Target, a Bet v I/major latex protein domain-containing protein from Mesangiospermae: MGKLEFELEVKCSADKFWGGMKDTTVLFPKIFSNRFKSIEVVEGDGVNVGTVRLVKYTEDTPVITFAKEKVDLLDDTNKILGYSVIDGELMTHYKSLKGRIEVVPKGEGSLVKWSLEFEKASDEVPDPILMQEYASKAFIGLDTYLLKE

Starting antibody Fv: VH: QVQLVESGGGVVRPGRSLRLSCAASGFTFSSHAMNWVRQAPGKGLEWVAYIFSKDSYGYYRDSVKGRFTISRDDSKNTLYLQMNSLRTEDTAVYYCARQVPDFYKRVLAHAGLDVWGLGTTVTVSS VL: DIVMTQSPLSLSVTPGEPASISCRSSQSLLAKEGINYLDWYLQKPGHSPQLLIYLASKRFSGVPDRFSGSGSGTEYTLKISRVEAEDVGVYYCMQAIRRPYTFGQGTKLEIK

Here is the predicted structure of the unmutated complex.
Amino acid sequence: MGKLEFELEVKCSADKFWGGMKDTTVLFPKIFSNRFKSIEVVEGDGVNVGTVRLVKYTEDTPVITFAKEKVDLLDDTNKILGYSVIDGELMTHYKSLKGRIEVVPKGEGSLVKWSLEFEKASDEVPDPILMQEYASKAFIGLDTYLLKE
Amino acid sequence: QVQLVESGGGVVRPGRSLRLSCAASGFTFSSHAMNWVRQAPGKGLEWVAYIFSKDSYGYYRDSVKGRFTISRDDSKNTLYLQMNSLRTEDTAVYYCARQVPDFYKRVLAHAGLDVWGLGTTVTVSS
Amino acid sequence: DIVMTQSPLSLSVTPGEPASISCRSSQSLLAKEGINYLDWYLQKPGHSPQLLIYLASKRFSGVPDRFSGSGSGTEYTLKISRVEAEDVGVYYCMQAIRRPYTFGQGTKLEIK
Repeated sequence: MGKLEFELEVKCSADKFWGGMKDTTVLFPKIFSNRFKSIEVVEGDGVNVGTVRLVKYTEDTPVITFAKEKVDLLDDTNKILGYSVIDGELMTHYKSLKGRIEVVPKGEGSLVKWSLEFEKASDEVPDPILMQEYASKAFIGLDTYLLKE
Repeated sequence: QVQLVESGGGVVRPGRSLRLSCAASGFTFSSHAMNWVRQAPGKGLEWVAYIFSKDSYGYYRDSVKGRFTISRDDSKNTLYLQMNSLRTEDTAVYYCARQVPDFYKRVLAHAGLDVWGLGTTVTVSS
Repeated sequence: DIVMTQSPLSLSVTPGEPASISCRSSQSLLAKEGINYLDWYLQKPGHSPQLLIYLASKRFSGVPDRFSGSGSGTEYTLKISRVEAEDVGVYYCMQAIRRPYTFGQGTKLEIK
């Protein structure tokens, strides 16, 4: 069982950033069209616990073609989202991948806390550092996009 | 031993359909992505389609999109290629191929197509 | 689509001598992580293809160490240090950085 985590300051208010986080099904294919071909809700209402999203990556993304993500936790009051990756090429090597995002007000902006708990299928599997890098870039890109609105 | 055996090839007229099967043995089929690759008579290799899991969307070369459907039944260790609206250009030996997962420089990478079947011949002629 | 160009298309080699096959891609096969998504395959006469080299330079299990791969970006080389009779066939490079995966046109290796 391992864990990766970081915190990132963003310029959007917590309410604004949290609103964007709940709308990533629509926003991420717009903002990151070079990575996401589409994101579709395949189970649930698209926001609440039990939602499953099918993320399809562009043809330019080596190795991975899709992921299914399930919402495990949604706490609107405290702005906490918990999710799991439950299908896709990543699951060949990770028994579990569980992400958590928390948005906390900080000054006029926000502090975004991200963590990923993971269980490797074998000891030779490396830590999923690229997922951490992609999460950081996603928060920065979302913040930039939301500020222009 | 790890083995892939294709079947279902034949001679058909343009516009007809065929379903190819690929029986897998000697490995955990459900943990590997699978591919179809074809080779026209006297020509080189051409990738056709890819699938990771039974519930996933298949990926196709443009010339077969909308006509071919890749699928798998992990309970039967079998890969399929449903080929509809066949054209003379689809004439080829069709291979199924297993994709090897590997790690390189601490990231998950494709390690190539490590096991190939013997191929099954599809001839589309009028 | 990424175009893969092999050179030479045909090669005739005296047994025991070295051979070298080049593969050039129309776009870089080097991913952000420093990984080159280039494979080499051999198709012996009357057989299906077999994997020789993956990720540009990694030798597949059971492949003799006289086979080696090198290169980065858009240019890659397969070398055979001492050609043997069993090495006869058509050699293909393939890129796997982007779908659709694409092969070179093949290099036929023959013994003099």

Numbering is sequential along each chain. Antibody residues carry the prefix VH or VL, and unprefixed residues belong to the target. The site spans the target loop T58–T65, its flanking strand residues K56 and F66, and a helix bearing E89, L90, T92 and H93. In the starting design, CDR-H2 meets K56, T65, F66, G88 and E89, while CDR-H3 covers V63 and the helix and reaches V125, P126 and L130. VL lies mainly along the loop, including its acidic E59 and D60.

All structures and effects are computational: prediction, not experiment, decides each outcome. Each round ranks a variant against the working design, the best one so far.

Round 1 makes VH P101→S in CDR-H3, where the proline rests against T92. The predicted effect is positive, and the variant becomes the working design. The serine hydrogen-bonds to H93 and VH F103 reaches Y94, although VH H110 and VL Y37 lose touch with V63. The new bond, or a less constrained backbone, may help seat the loop.

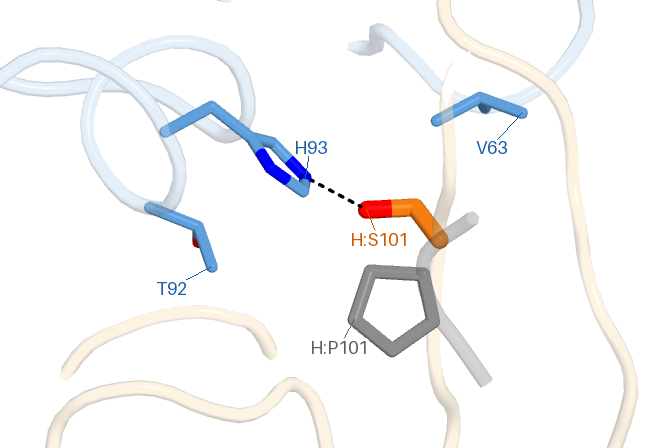
VH P101→S beside V63, T92 and H93, with the old side chain gray, the new one orange and target residues blue. In every panel, a dashed line is a polar contact in that particular model; the text follows the consensus of the predictions, so the two can differ.

Round 2 tests VH L108→D, replacing a CDR-H3 leucine that sits among V63, L90 and H93. The result is a large predicted loss, and the antibody cannot be placed reliably on the target. A carboxylate probably pays too much to shed its water in this mostly nonpolar patch.

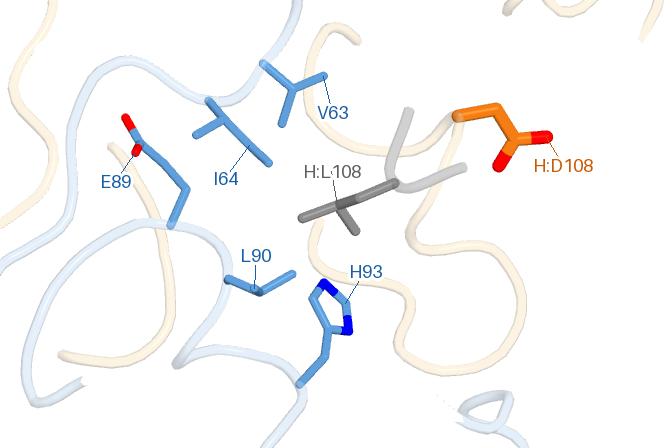
VH L108→D, overlaid on the working design's pose, with V63, L90 and H93.

In round 3, VH Y50→F alters a CDR-H2 tyrosine that touches T65 and hydrogen-bonds to E89. A large predicted loss follows, with no dependable binding geometry. Since only the hydroxyl is removed, its bond to the E89 carboxylate is likely an important anchor.

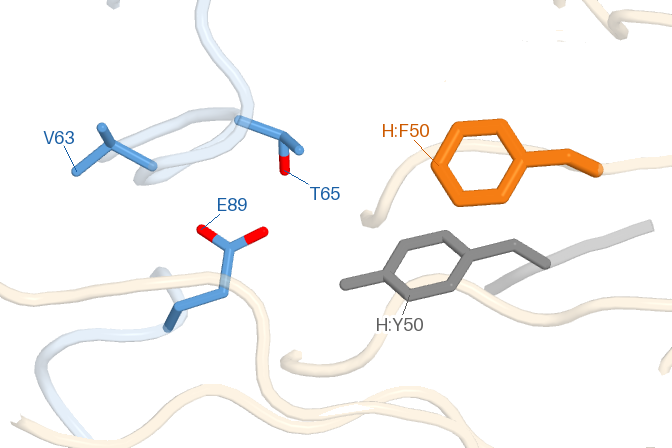
VH Y50→F near V63, T65 and E89.

Round 4 combines VL E33→P/R98→N. The CDR-L1 glutamate has no persistent target contact, whereas the CDR-L3 arginine forms a salt bridge with D60. The predicted effect is strongly negative, and the arrangement of the complex is uncertain. Losing the charge pair could be responsible, but so could a proline distorting CDR-L1.

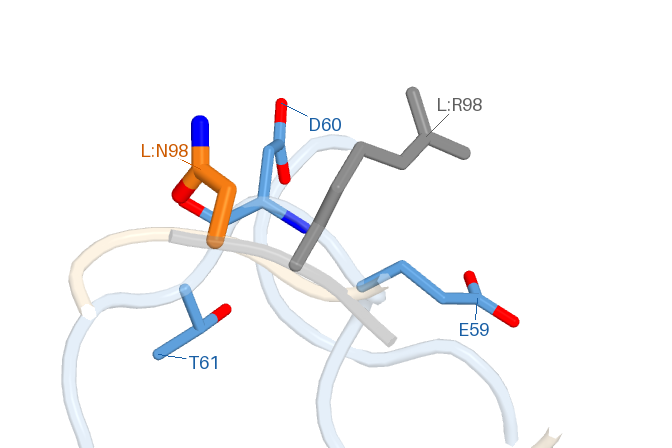
VL R98→N beside E59, D60 and T61.

Round 5 introduces VH Y50→K/Y57→K in CDR-H2. The first tyrosine engages T65 and E89, and the second lies against L54 and K56. Together they give a large predicted loss and no trustworthy pose. Lysine may fail to reproduce the bonding geometry at E89, or may be repelled by K56; the pair does not separate these possibilities.

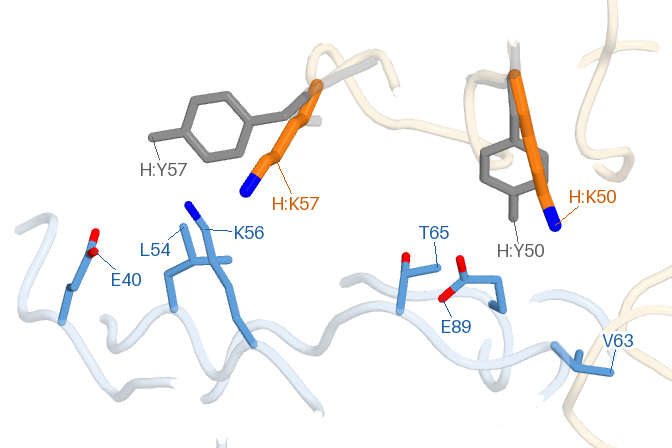
VH Y50→K/Y57→K, overlaid on the working design's pose, with L54, K56, T65 and E89.

Round 6 makes VL R98→K at the salt bridge with D60. The predicted effect is neutral, so the working design keeps arginine. Lysine lies against D60 without the bridge, and VL R99 gains a backbone hydrogen bond with E59. This particular bridge therefore seems dispensable, at least while a long, positive side chain remains.

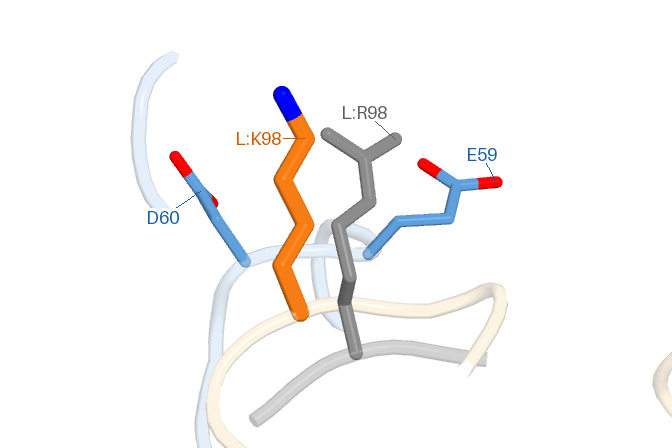
VL R98→K beside E59 and D60.

Round 7 pairs VH S53→Y/F103→W. The CDR-H2 serine hydrogen-bonds to D87, and the CDR-H3 phenylalanine nestles among H93, Y94, V125 and P126. The predicted loss is large, leaving the antibody's placement unresolved. Both substitutions add bulk, so crowding at either position is plausible.

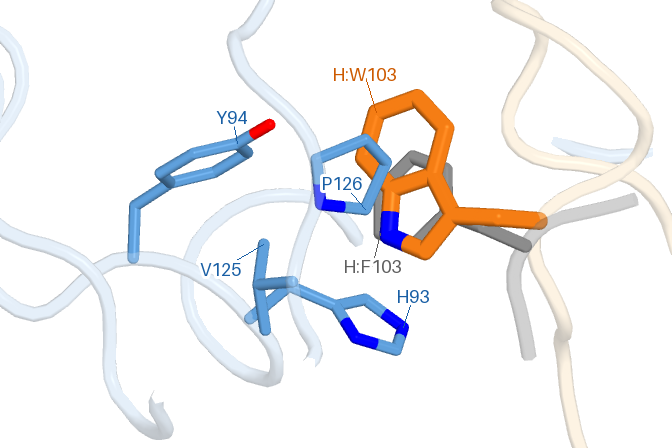
VH F103→W among H93, Y94, V125 and P126.

Round 8 tests VH D55→I/L108→M. The CDR-H2 aspartate sits near the similarly charged D87, while the leucine contacts V63, L90 and H93. The predicted effect is strongly negative, and no reliable complex emerges. Any relief of repulsion is apparently outweighed, perhaps by a poorer fit of methionine or an altered CDR-H2 turn.

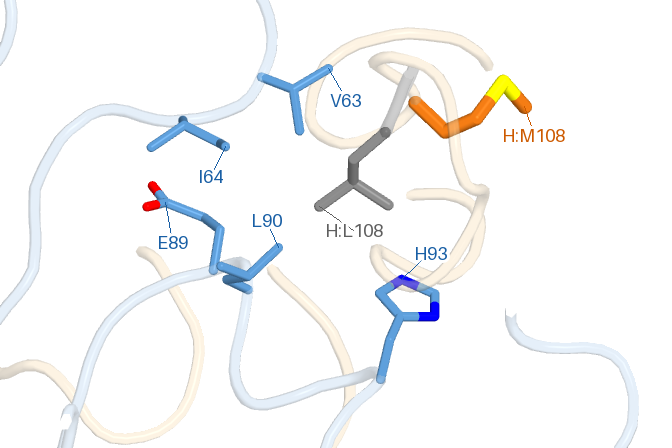
VH L108→M, overlaid on the working design's pose, with V63, L90 and H93.

In round 9, VH Y57→D/S101→F replaces the tyrosine against L54 and K56 and the serine bonded to H93. This yields a predicted gain, and both substitutions enter the working design. The aspartate forms a salt bridge with K56, while the phenylalanine meets V63 and E89 and bonds to H93 through its backbone. VH F52 also reaches T92, and VL Y37 regains V63. Charge pairing and fuller packing may each contribute, but neither is tested alone.

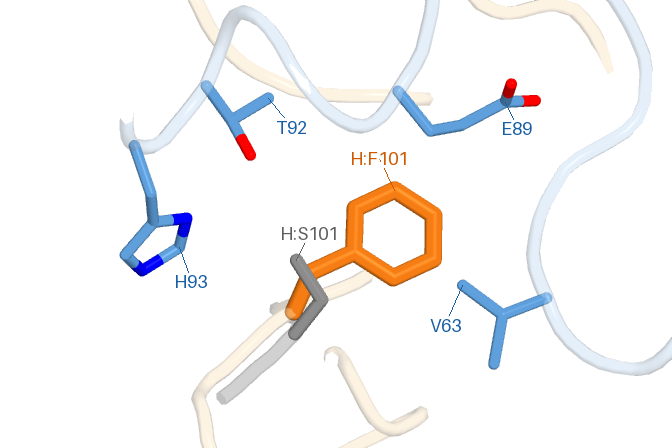
VH S101→F with V63, E89, T92 and H93.

Round 10 makes VH F52→I, changing a CDR-H2 ring that spans F66, G88, E89 and T92. A large predicted loss results, without a well-defined pose. Branched isoleucine probably cannot match the flat surface that phenylalanine presents to F66 and G88.

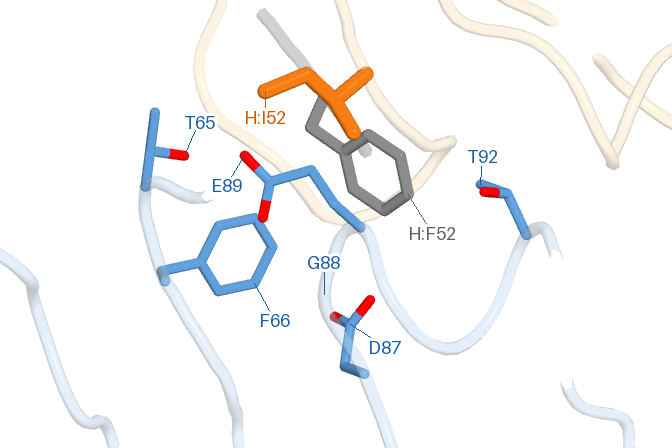
VH F52→I with F66, G88, E89 and T92.

Round 11 tries VH L108→H, where the leucine now touches E89 as well as V63, L90 and H93. The predicted effect is strongly negative, and the binding mode is uncertain. As with aspartate, a more polar, differently shaped side chain appears ill suited to this patch.

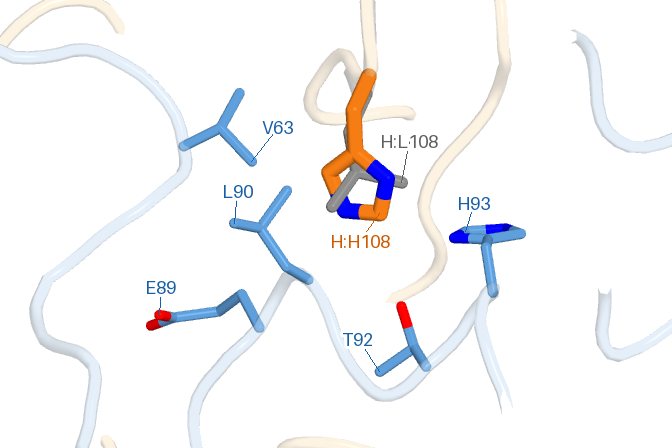
VH L108→H among V63, E89, L90 and H93.

Round 12 combines VH F52→H/S53→T, altering the ring over F66, G88, E89 and T92 and the serine bonded to D87. The variant shows a large predicted loss. Histidine retains only F66 and E89, and threonine merely grazes F66 and D87. VH L108 also loses E89, and a salt bridge between VH R106 and E133 disappears. Reduced packing and the missing hydrogen bond are both plausible causes.

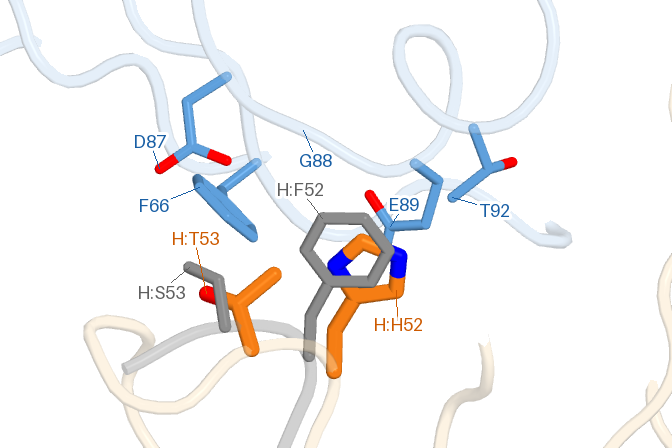
VH F52→H/S53→T with F66, D87, G88, E89 and T92.

In round 13, VL Y37→W enlarges a CDR-L1 ring resting on P62 and V63. The predicted effect is negative. Tryptophan keeps the same partners, while the bridge from VH R106 to E133 is lost. The local contacts do not explain the result.

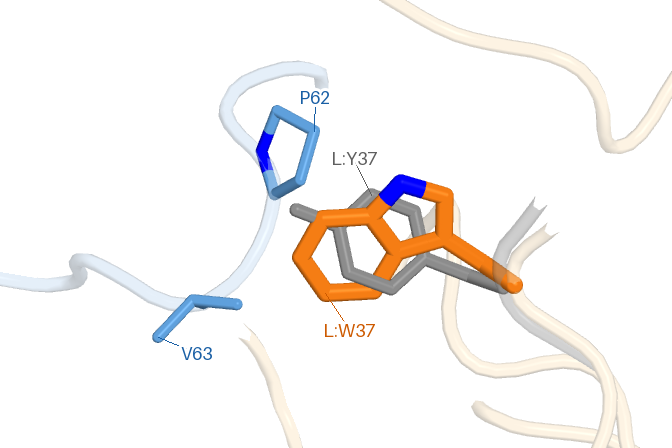
VL Y37→W against P62 and V63.

Round 14 tests VH Y50→S at the hydrogen bond to E89. The outcome is a large predicted loss, with no settled placement on the target. Serine keeps a hydroxyl but is probably too short to deliver it to the carboxylate.

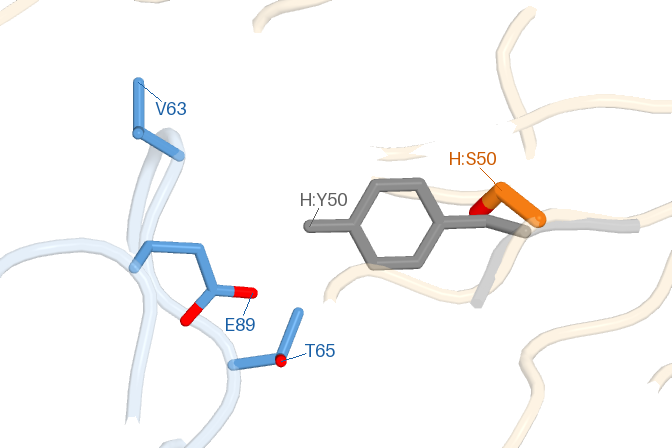
VH Y50→S, overlaid on the working design's pose, with V63, T65 and E89.

Round 15 makes VH F101→W, where phenylalanine contacts V63 and E89 and its backbone bonds to H93. The predicted effect is strongly negative. Tryptophan touches and hydrogen-bonds to H93 but leaves V63 and E89. Contacts also vanish between VH S53 and D87, VH F103 and Y94, and VH R106 and E133. The larger ring likely fits poorly and shifts the surrounding interface.

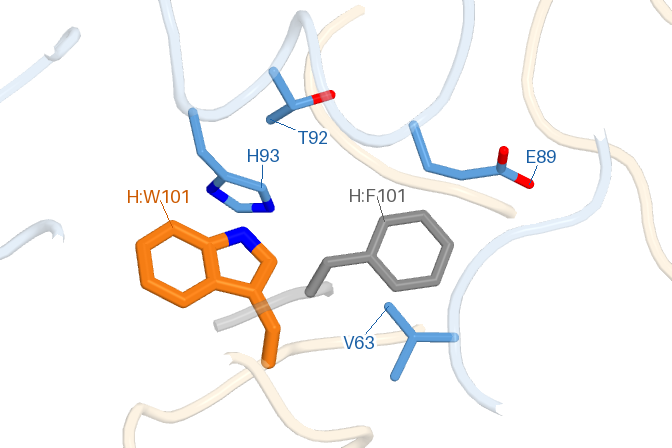
VH F101→W with V63, E89, T92 and H93.

Round 16 introduces VH D57→P, replacing the aspartate paired with K56. It brings a predicted gain and is kept. Proline lies against L54, K56 and F66. The VH D55 backbone now bonds to K68, and VL R99 bonds to the backbones of T58 and E59. Compact nonpolar packing, perhaps with a stiffer CDR-H2, seems to outweigh the salt bridge.

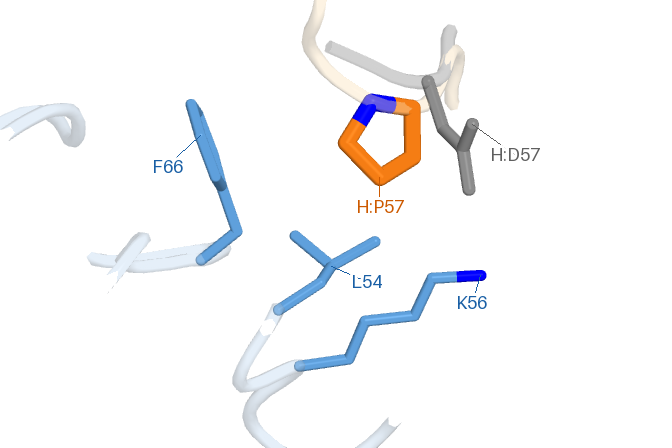
VH D57→P against L54, K56 and F66.

The highest-ranked design carries VH Y57→P/P101→F, with a large predicted gain over the start and a confidently modelled interface: VH: QVQLVESGGGVVRPGRSLRLSCAASGFTFSSHAMNWVRQAPGKGLEWVAYIFSKDSPGYYRDSVKGRFTISRDDSKNTLYLQMNSLRTEDTAVYYCARQVFDFYKRVLAHAGLDVWGLGTTVTVSS VL: DIVMTQSPLSLSVTPGEPASISCRSSQSLLAKEGINYLDWYLQKPGHSPQLLIYLASKRFSGVPDRFSGSGSGTEYTLKISRVEAEDVGVYYCMQAIRRPYTFGQGTKLEIK

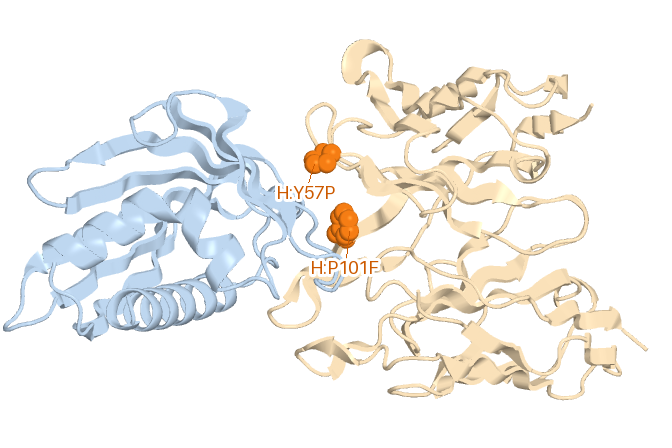
The final complex, with the target pale blue, the antibody pale orange and VH Y57→P/P101→F as orange spheres.

The predictions favor a binder that packs closely around V63, F66 and the E89–H93 helix while placing a hydroxyl at E89. That means tyrosine at VH 50, phenylalanine at VH 52 and leucine at VH 108. Proline suits VH 57 beside the strands, and phenylalanine fits VH 101, although its gain appears only in a paired substitution. Tyrosine is preferred to tryptophan at VL 37, and either arginine or lysine serves at VL 98 near D60. Keeping VH S53 small and polar and retaining VH F103 is prudent, though that evidence also comes from pairs. The predictions disfavor polar side chains at VH 108, removing the hydroxyl or shortening the side chain at VH 50, giving up the phenyl ring at VH 52, and tryptophan at VH 101.